Redesigning a helical minibinder against a mercuric transport protein

The starting design was a 63-residue minibinder with two helices lying against the periplasmic component of a mercuric transport protein from Pseudomonadota. Nothing was tested at the bench, so all structures and binding outcomes here are model predictions.

Target sequence: MKIKWAAMVLLFFGSVTSYAAEADQTVVFDVQKMTCATCPIAVRTAIRRVDGVKSVRVSFEDKSAVVTFDPSTTSTAVIAKASTDVGFPATARVSE

Starting binder: PSIKEMLEDQIITRARIKRYLQEQLDANPPDSEAARIIRAMMRTIAGEVYALDELLAEVEAQQ

Structure prediction before any mutation:
Amino acid sequence: MKIKWAAMVLLFFGSVTSYAAEADQTVVFDVQKMTCATCPIAVRTAIRRVDGVKSVRVSFEDKSAVVTFDPSTTSTAVIAKASTDVGFPATARVSE
Amino acid sequence: PSIKEMLEDQIITRARIKRYLQEQLDANPPDSEAARIIRAMMRTIAGEVYALDELLAEVEAQQ
Repeated sequence: MKIKWAAMVLLFFGSVTSYAAEADQTVVFDVQKMTCATCPIAVRTAIRRVDGVKSVRVSFEDKSAVVTFDPSTTSTAVIAKASTDVGFPATARVSE
Repeated sequence: PSIKEMLEDQIITRARIKRYLQEQLDANPPDSEAARIIRAMMRTIAGEVYALDELLAEVEAQQ
């Protein structure tokens, strides 16, 4: 009976170690309505303030944003929404 | 709110104003006095966004 309890504790600790943080992801977003010279500044500002975003590079020429983020803290949907909410609709580019 | 957050909010607000002004510009004849005034307002706001971004970069460099 006492050994049975110790075995349960060891199994529980093993399960907890499965929650290791995921690696950062880098995703390209297509950004609409980026028609002005200061538009990249607004897009970068909106995305960079999202919790979990590590870096943002906005290209006016390519109408795109390259975003590196912590997938355990945020997601492409949250990042796209941040840009969309300030007037620049964004969609994550399909890797294919 | 932090100084960083205040600068970020100022940039975003100005981006929304510029988008509204672009809509008003598109609704006016390009040779009109209204269009000329709107373009002048947009140029002023663009200068403010550049200045705010420069200040934001300075604040971030101090972190």

On the binder's first helix, Glu8, Ile11 and Ile12 gathered around target Thr45, and Asp9 formed a salt bridge with target Arg49. Binder Arg16, Lys18 and Arg19 hydrogen-bonded to the target's Asp85 backbone, Thr38 and Gly87 backbone, respectively. On the second helix, Val49 and Tyr50 covered target Thr38 and Ile41, while Asp53 and Glu60 paired with target Arg44 and Arg48. Each round changed binder residues in the working design, the best so far, and changes were carried forward only where noted.

Round 1 tried R19E and Y50K, which made the predicted interaction weaker than the starting design's. Glu19 lost the arginine's hydrogen bond to the backbone of target Gly87, and Lys50 only grazed target Thr38 and Ile41, where the tyrosine ring had rested. Either loss could have been responsible.

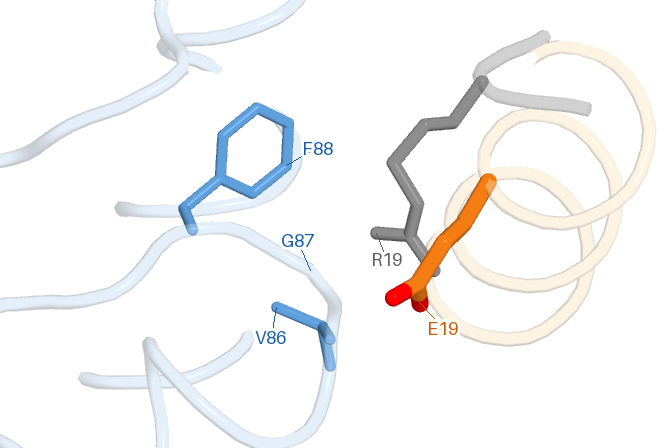
R19E beside target Val86, Gly87 and Phe88, with the old side chain gray, the new one orange and target residues blue. The close-ups each come from a single predicted structure, whose polar contacts are dashed; a bond that most other predictions lack is treated as absent in the text.

In round 2, E8Q with Y50K appeared to leave the modelled binder far worse at binding. It could not be placed reliably, so the new contacts are unknown. Removing Glu8's charge beside target Arg49 may have compounded the loss of the tyrosine ring.

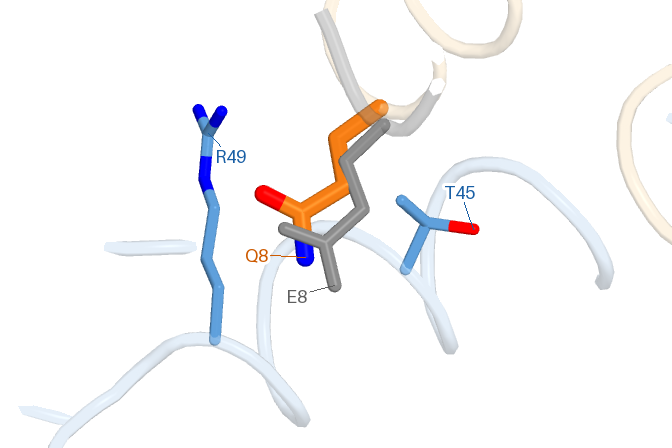
E8Q with target Thr45 and Arg49.

Round 3 paired E8D with R16K, and the model said the interface weakened. The shorter Asp8 traded contact with target Arg49 for a salt bridge to Arg48. Lys16 leaned on target Val86 without the arginine's bond to Asp85, and binder Arg19 lost its backbone bond too. The new ion pair apparently did not cover those losses.

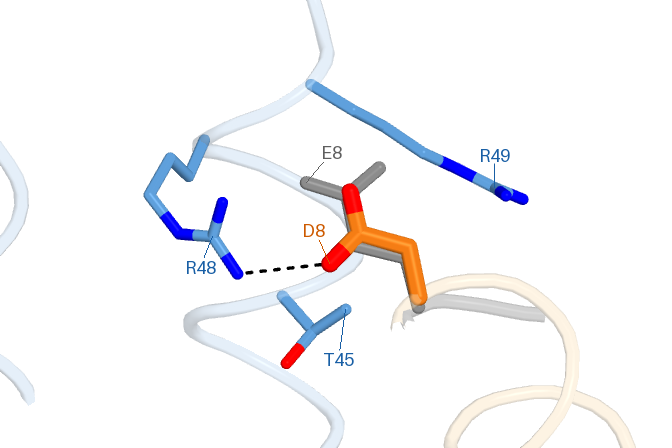
E8D with target Thr45, Arg48 and Arg49.

Round 4 brought A15Y and K18E, and the predicted interaction was about as strong as the working design's. Where alanine had hardly reached the target, Tyr15 pressed against its Cys36, Ala42 and Phe88, while Glu18 kept a hydrogen bond to target Thr38. Binder Glu8, Arg16 and Arg19 each lost contact, so gains and losses may have cancelled.

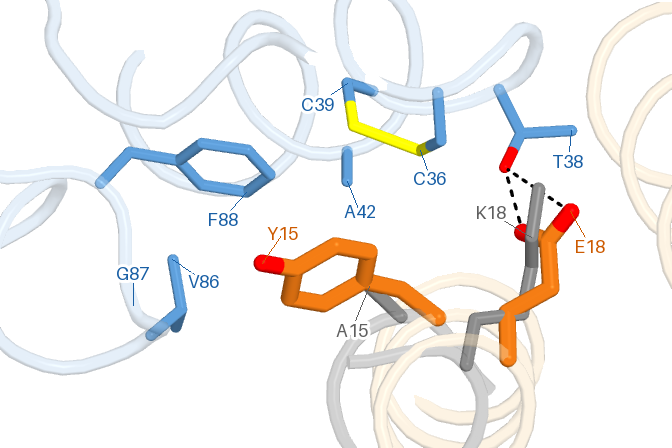
A15Y and K18E among target residues including Cys36, Thr38, Ala42 and Phe88.

With E8K and I12V in round 5, the binder looked much worse at binding in the model, and no trustworthy placement emerged. Lysine put positive charge near target Arg49, and valine trimmed a side chain that had spanned target Thr45, Ala46, Arg49 and Val86. Repulsion and poorer filling were both plausible.

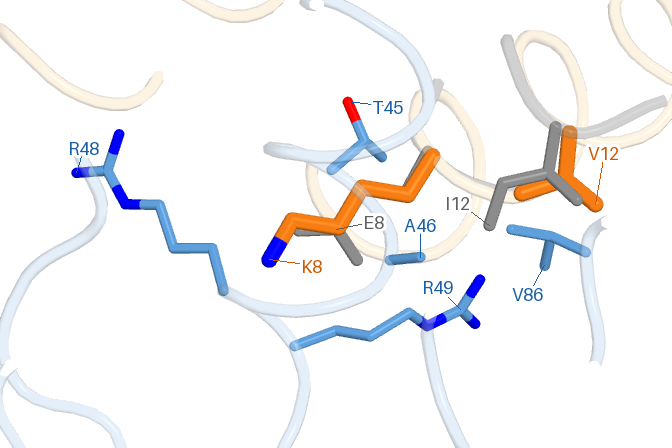
I12V and E8K laid onto the earlier design's pose, near target Thr45, Ala46, Arg48, Arg49 and Val86.

Round 6 combined A15Y and E60D, which the model said weakened the interface greatly. Tyr15 met target Cys39, Ala42 and Phe88, and binder Arg16 again lost its bond to target Asp85. Asp60 still paired with target Arg48 despite its shorter reach, so the contacts did not explain so large a drop.

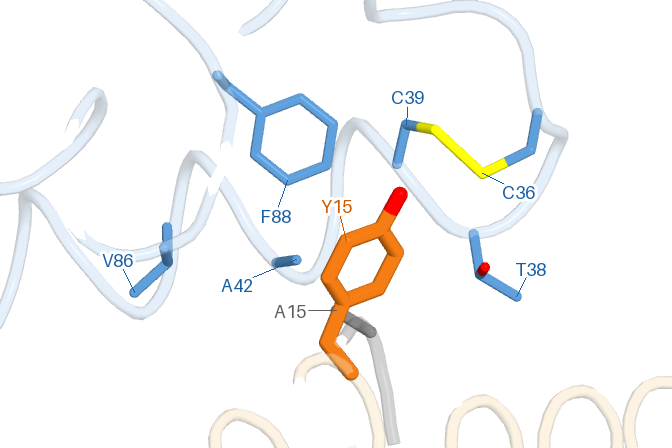
A15Y among target residues including Cys39, Ala42 and Phe88.

In round 7, I11V and A15S made the predicted interaction weaker. Val11 kept target Ile41 but no longer reached Thr45, and polar Ser15 only brushed the target. Binder Arg16 moved its backbone bond from target Asp85 to Val86. Less nonpolar coverage may have been the cost.

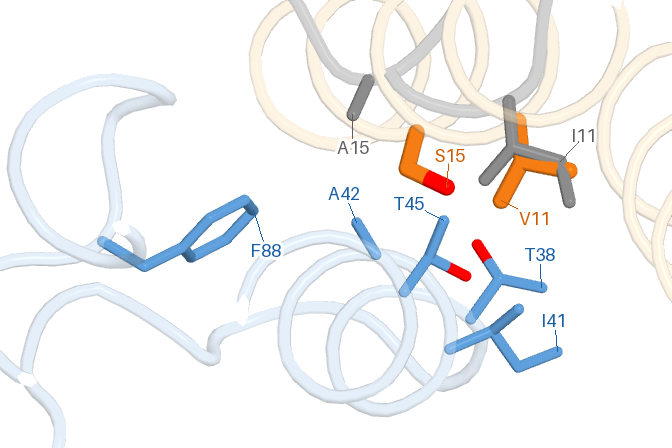
I11V and A15S with target Thr38, Ile41, Ala42, Thr45 and Phe88.

Round 8 introduced E8R, I12Y and R19T, leaving a binder that appeared far worse in the model. Arg8 sat close to the like-charged target Arg48, whose salt bridge with binder Glu60 disappeared. Tyr12 lost target Thr45, and Thr19 bonded to the backbone of target Val86 instead of Gly87. Charge repulsion was a likely contributor, though it was not isolated.

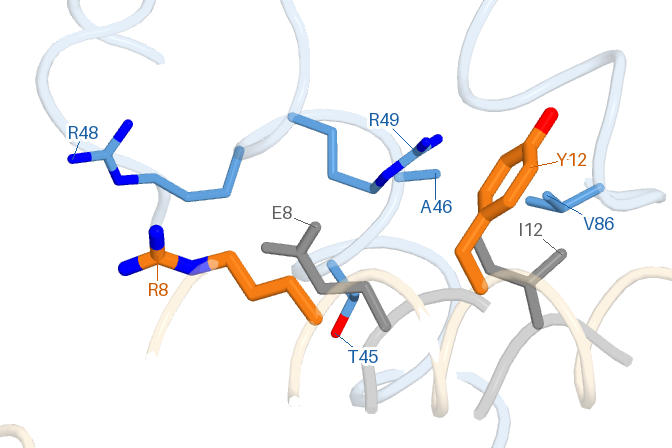
I12Y and E8R with target Thr45, Ala46, Arg48, Arg49 and Val86.

For Y50T and D53V in round 9, the model reported a much weaker interface and could not settle on a bound arrangement. Both old residues had touched target Ile41. Threonine offers far less surface than tyrosine, and valine cannot replace a salt bridge to target Arg44, so the second helix probably lost much of its hold.

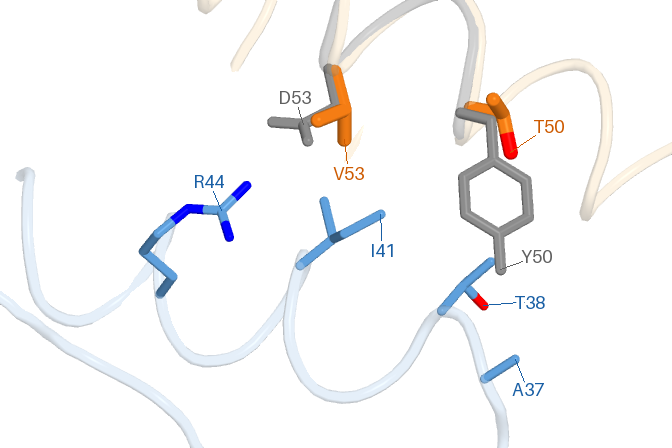
D53V and Y50T laid onto the earlier design's pose, near target Ala37, Thr38, Ile41 and Arg44.

Round 10 tried R19L and A27K, and the predicted interaction became stronger. Leu19 gave up the hydrogen bond to target Gly87 but nestled against both Gly87 and Phe88, a reasonable setting for a nonpolar side chain. Binder Ile11 slipped off target Thr45. Position 27 had no lasting target contact before or after, making leucine the likelier cause. Both changes entered the working design.

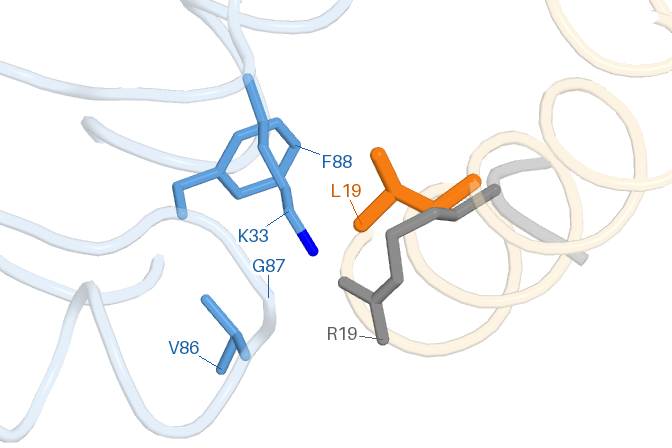
R19L with target Lys33, Val86, Gly87 and Phe88.

In round 11, L19R and D26E appeared to make the modelled binder worse. The restored arginine touched target Gly87 but not Phe88, and binder Ala15 and Lys18 lost contacts they had in the working design. Position 26 stayed clear of the target, so this supported a preference for leucine at 19.

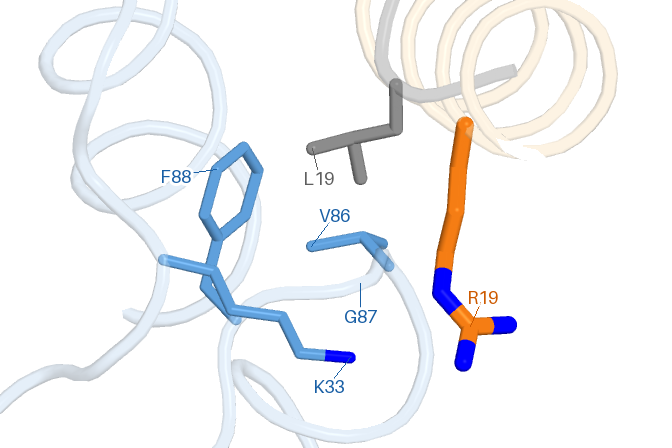
L19R with target Lys33, Val86, Gly87 and Phe88.

Round 12 made the changes I11M and L56F, and the model said the interface weakened sharply. Flexible Met11 only skimmed target Ile41, which isoleucine had sat against. Phe56 made fuller contact with target Arg48 than leucine had, but that arginine's salt bridge to binder Glu60 vanished, perhaps disturbed by the ring.

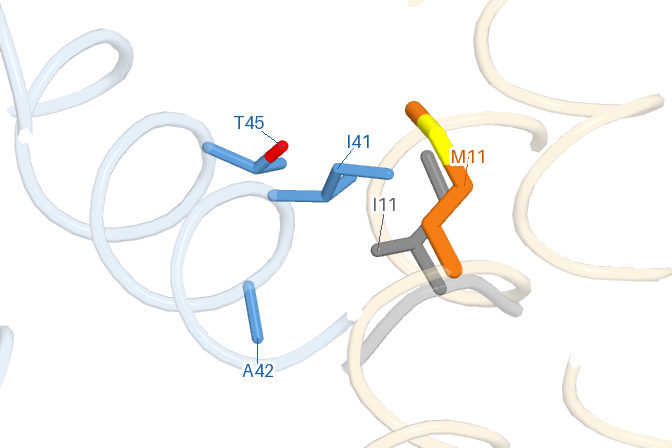
I11M with target Ile41, Ala42 and Thr45.

Round 13 used K18Y and E60K, giving a weaker predicted interaction than the working design's. Tyr18 stayed against target Cys36 but lost the hydrogen bond to Thr38. Lys60 turned an attraction to target Arg48 into a meeting of positive charges. A new bond from binder Gln22 to target Thr35 was apparently not enough to compensate.

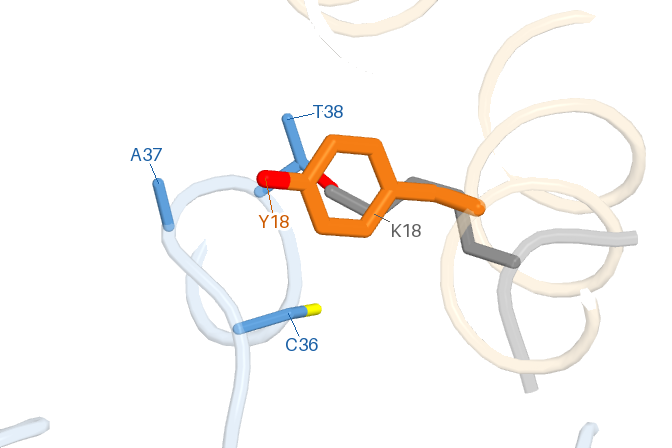
K18Y with target Cys36, Ala37 and Thr38.

In round 14, L56F with E60S seemed to leave the binder worse at binding in the model. Phe56 again lay against target Arg48, while small, neutral Ser60 lost touch with the target. Binder Glu8 picked up a salt bridge to that arginine, but neither this nor the ring appeared to replace Glu60.

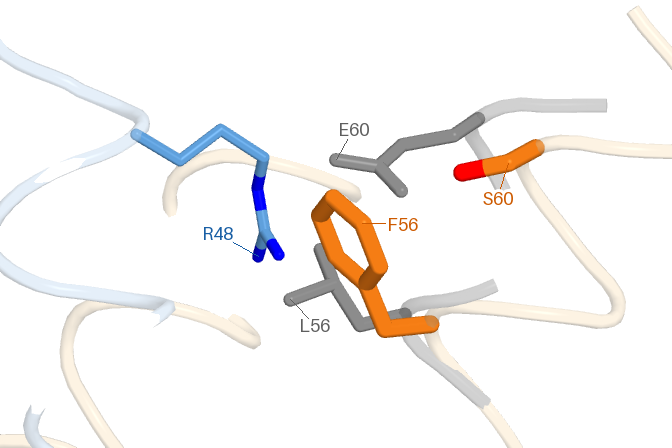
L56F and E60S with target Arg48.

Round 15 combined E8D, V49A and Y50Q, which the model said weakened the interface severely, with no dependable placement. Besides the shortened acid at 8, the binder had lost much of its nonpolar cover over target Thr38 and Ile41, a plausible reason for the drop.

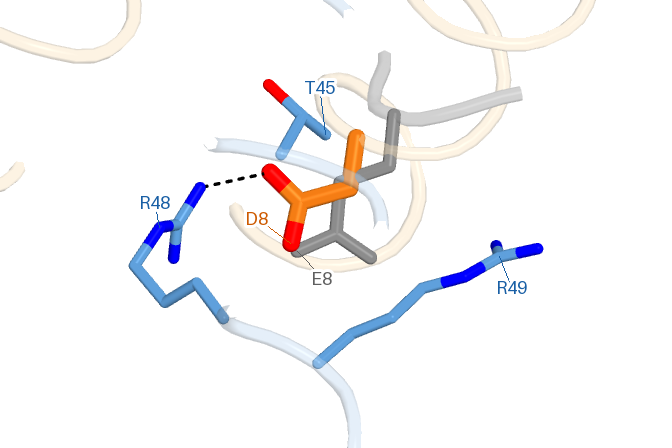
E8D with target Thr45, Arg48 and Arg49.

Round 16 paired E8D with E60I, and the predicted interaction was weaker. Asp8 again swapped target Arg49 for a salt bridge to Arg48, which Ile60 scarcely reached and could not neutralize. Binder Lys4 also came near that arginine, and binder Ala15, Arg16 and Lys18 lost contacts. Again, an acid at 8 seemed a poor substitute for Glu60.

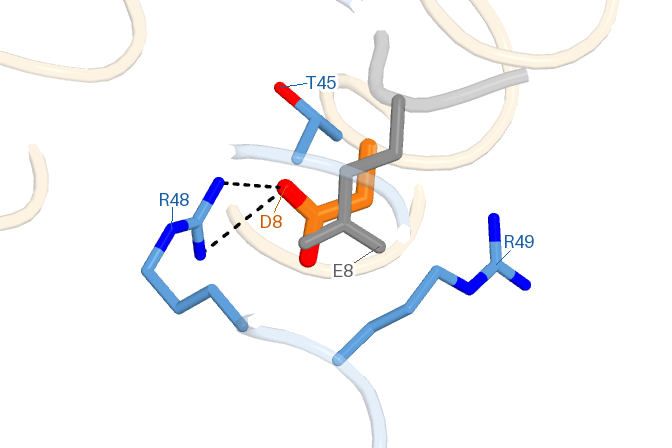
E8D with target Thr45, Arg48 and Arg49.

In round 17, V49W, D53Y and E60D appeared to leave the modelled binder far worse, and its position was too uncertain to read contacts. Two large rings may have crowded target Ile41, and tyrosine removed the charge that had paired with target Arg44.

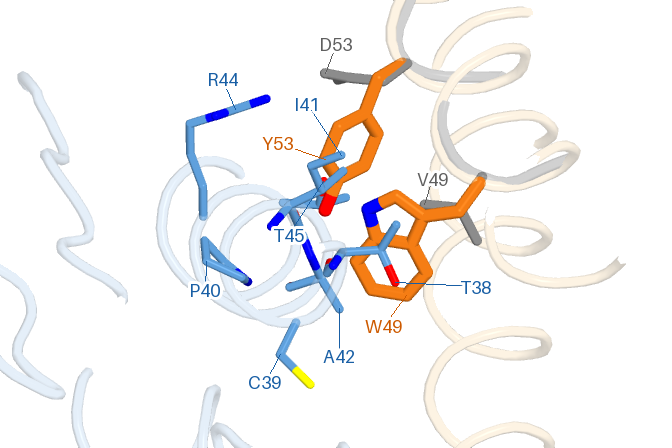
V49W and D53Y laid onto the earlier design's pose, near target residues including Thr38, Ile41 and Arg44.

Round 18 brought M6I, K18E and D26E, and the model said the interface strengthened greatly. Lys18 had touched target Cys36 and bonded to Thr38. Glu18 kept those contacts and added hydrogen bonds to the backbone of target Ala37 and Thr38. These residues lie where a helix begins, and exposed backbone NH groups there typically welcome a carboxylate. Binder Ile12 gained target Ala42, although Ile11 left target Ile41.

Positions 6 and 26 made no sustained target contact, so Glu18 was the likeliest source of the gain, but it was never tried alone. Its level result in round 4 may have reflected the accompanying Tyr15 or the absence of Leu19. All three changes were kept.

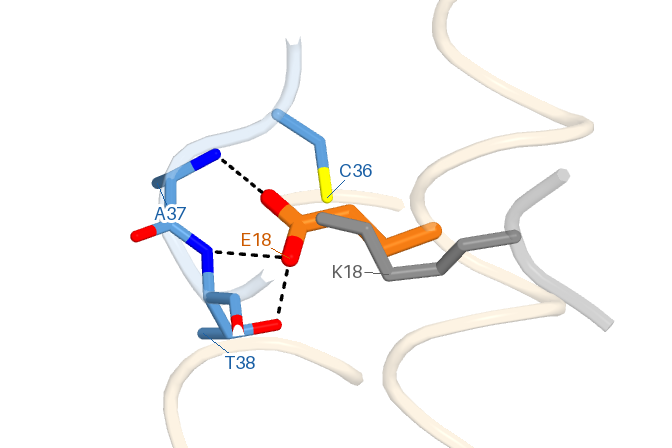
K18E with target Cys36, Ala37 and Thr38.

That design was the best overall, carrying M6I, K18E, R19L, D26E and A27K. It was predicted to bind far better than the start, with a confidently modelled interface in which Leu19 now lay against target Lys33, Cys39 and Phe88.

Final binder: PSIKEILEDQIITRARIELYLQEQLEKNPPDSEAARIIRAMMRTIAGEVYALDELLAEVEAQQ

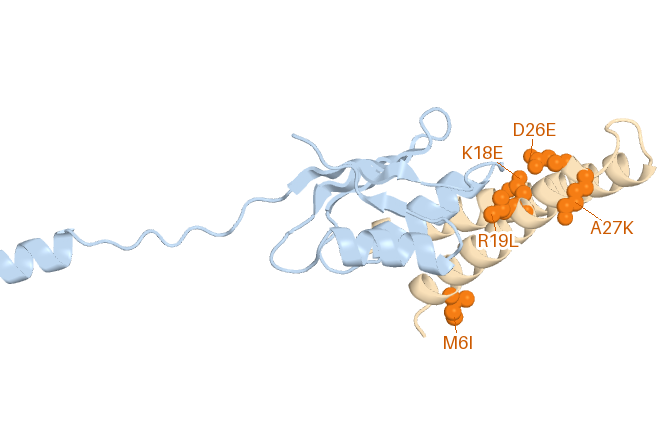
The whole final complex, with the target pale blue, the binder pale orange and side chains that differ from the start as orange spheres.

For this target, the predictions favored glutamate at binder position 18, bonding to target Ala37 and Thr38, and leucine at 19 beside target Phe88. They favored keeping Ile12 over target Ala42, Thr45, Ala46 and Val86, and Val49 and Tyr50 over target Thr38 and Ile41. Ala15 stayed small, and Arg16 supplied a hydrogen bond to the target backbone. The target's Arg44, Arg48 and Arg49 were best met by acids: Asp53, Glu60, and Glu8 with Asp9, respectively, though Asp9 was never varied.

The predictions argued against positive charge at binder positions 8 or 60, shortening or removing those glutamates, replacing Ile11, shrinking Ile12 or Tyr50, and adding bulky rings at 49, 53 or 56. Because changes always came in groups, these preferences remain inferences about individual positions.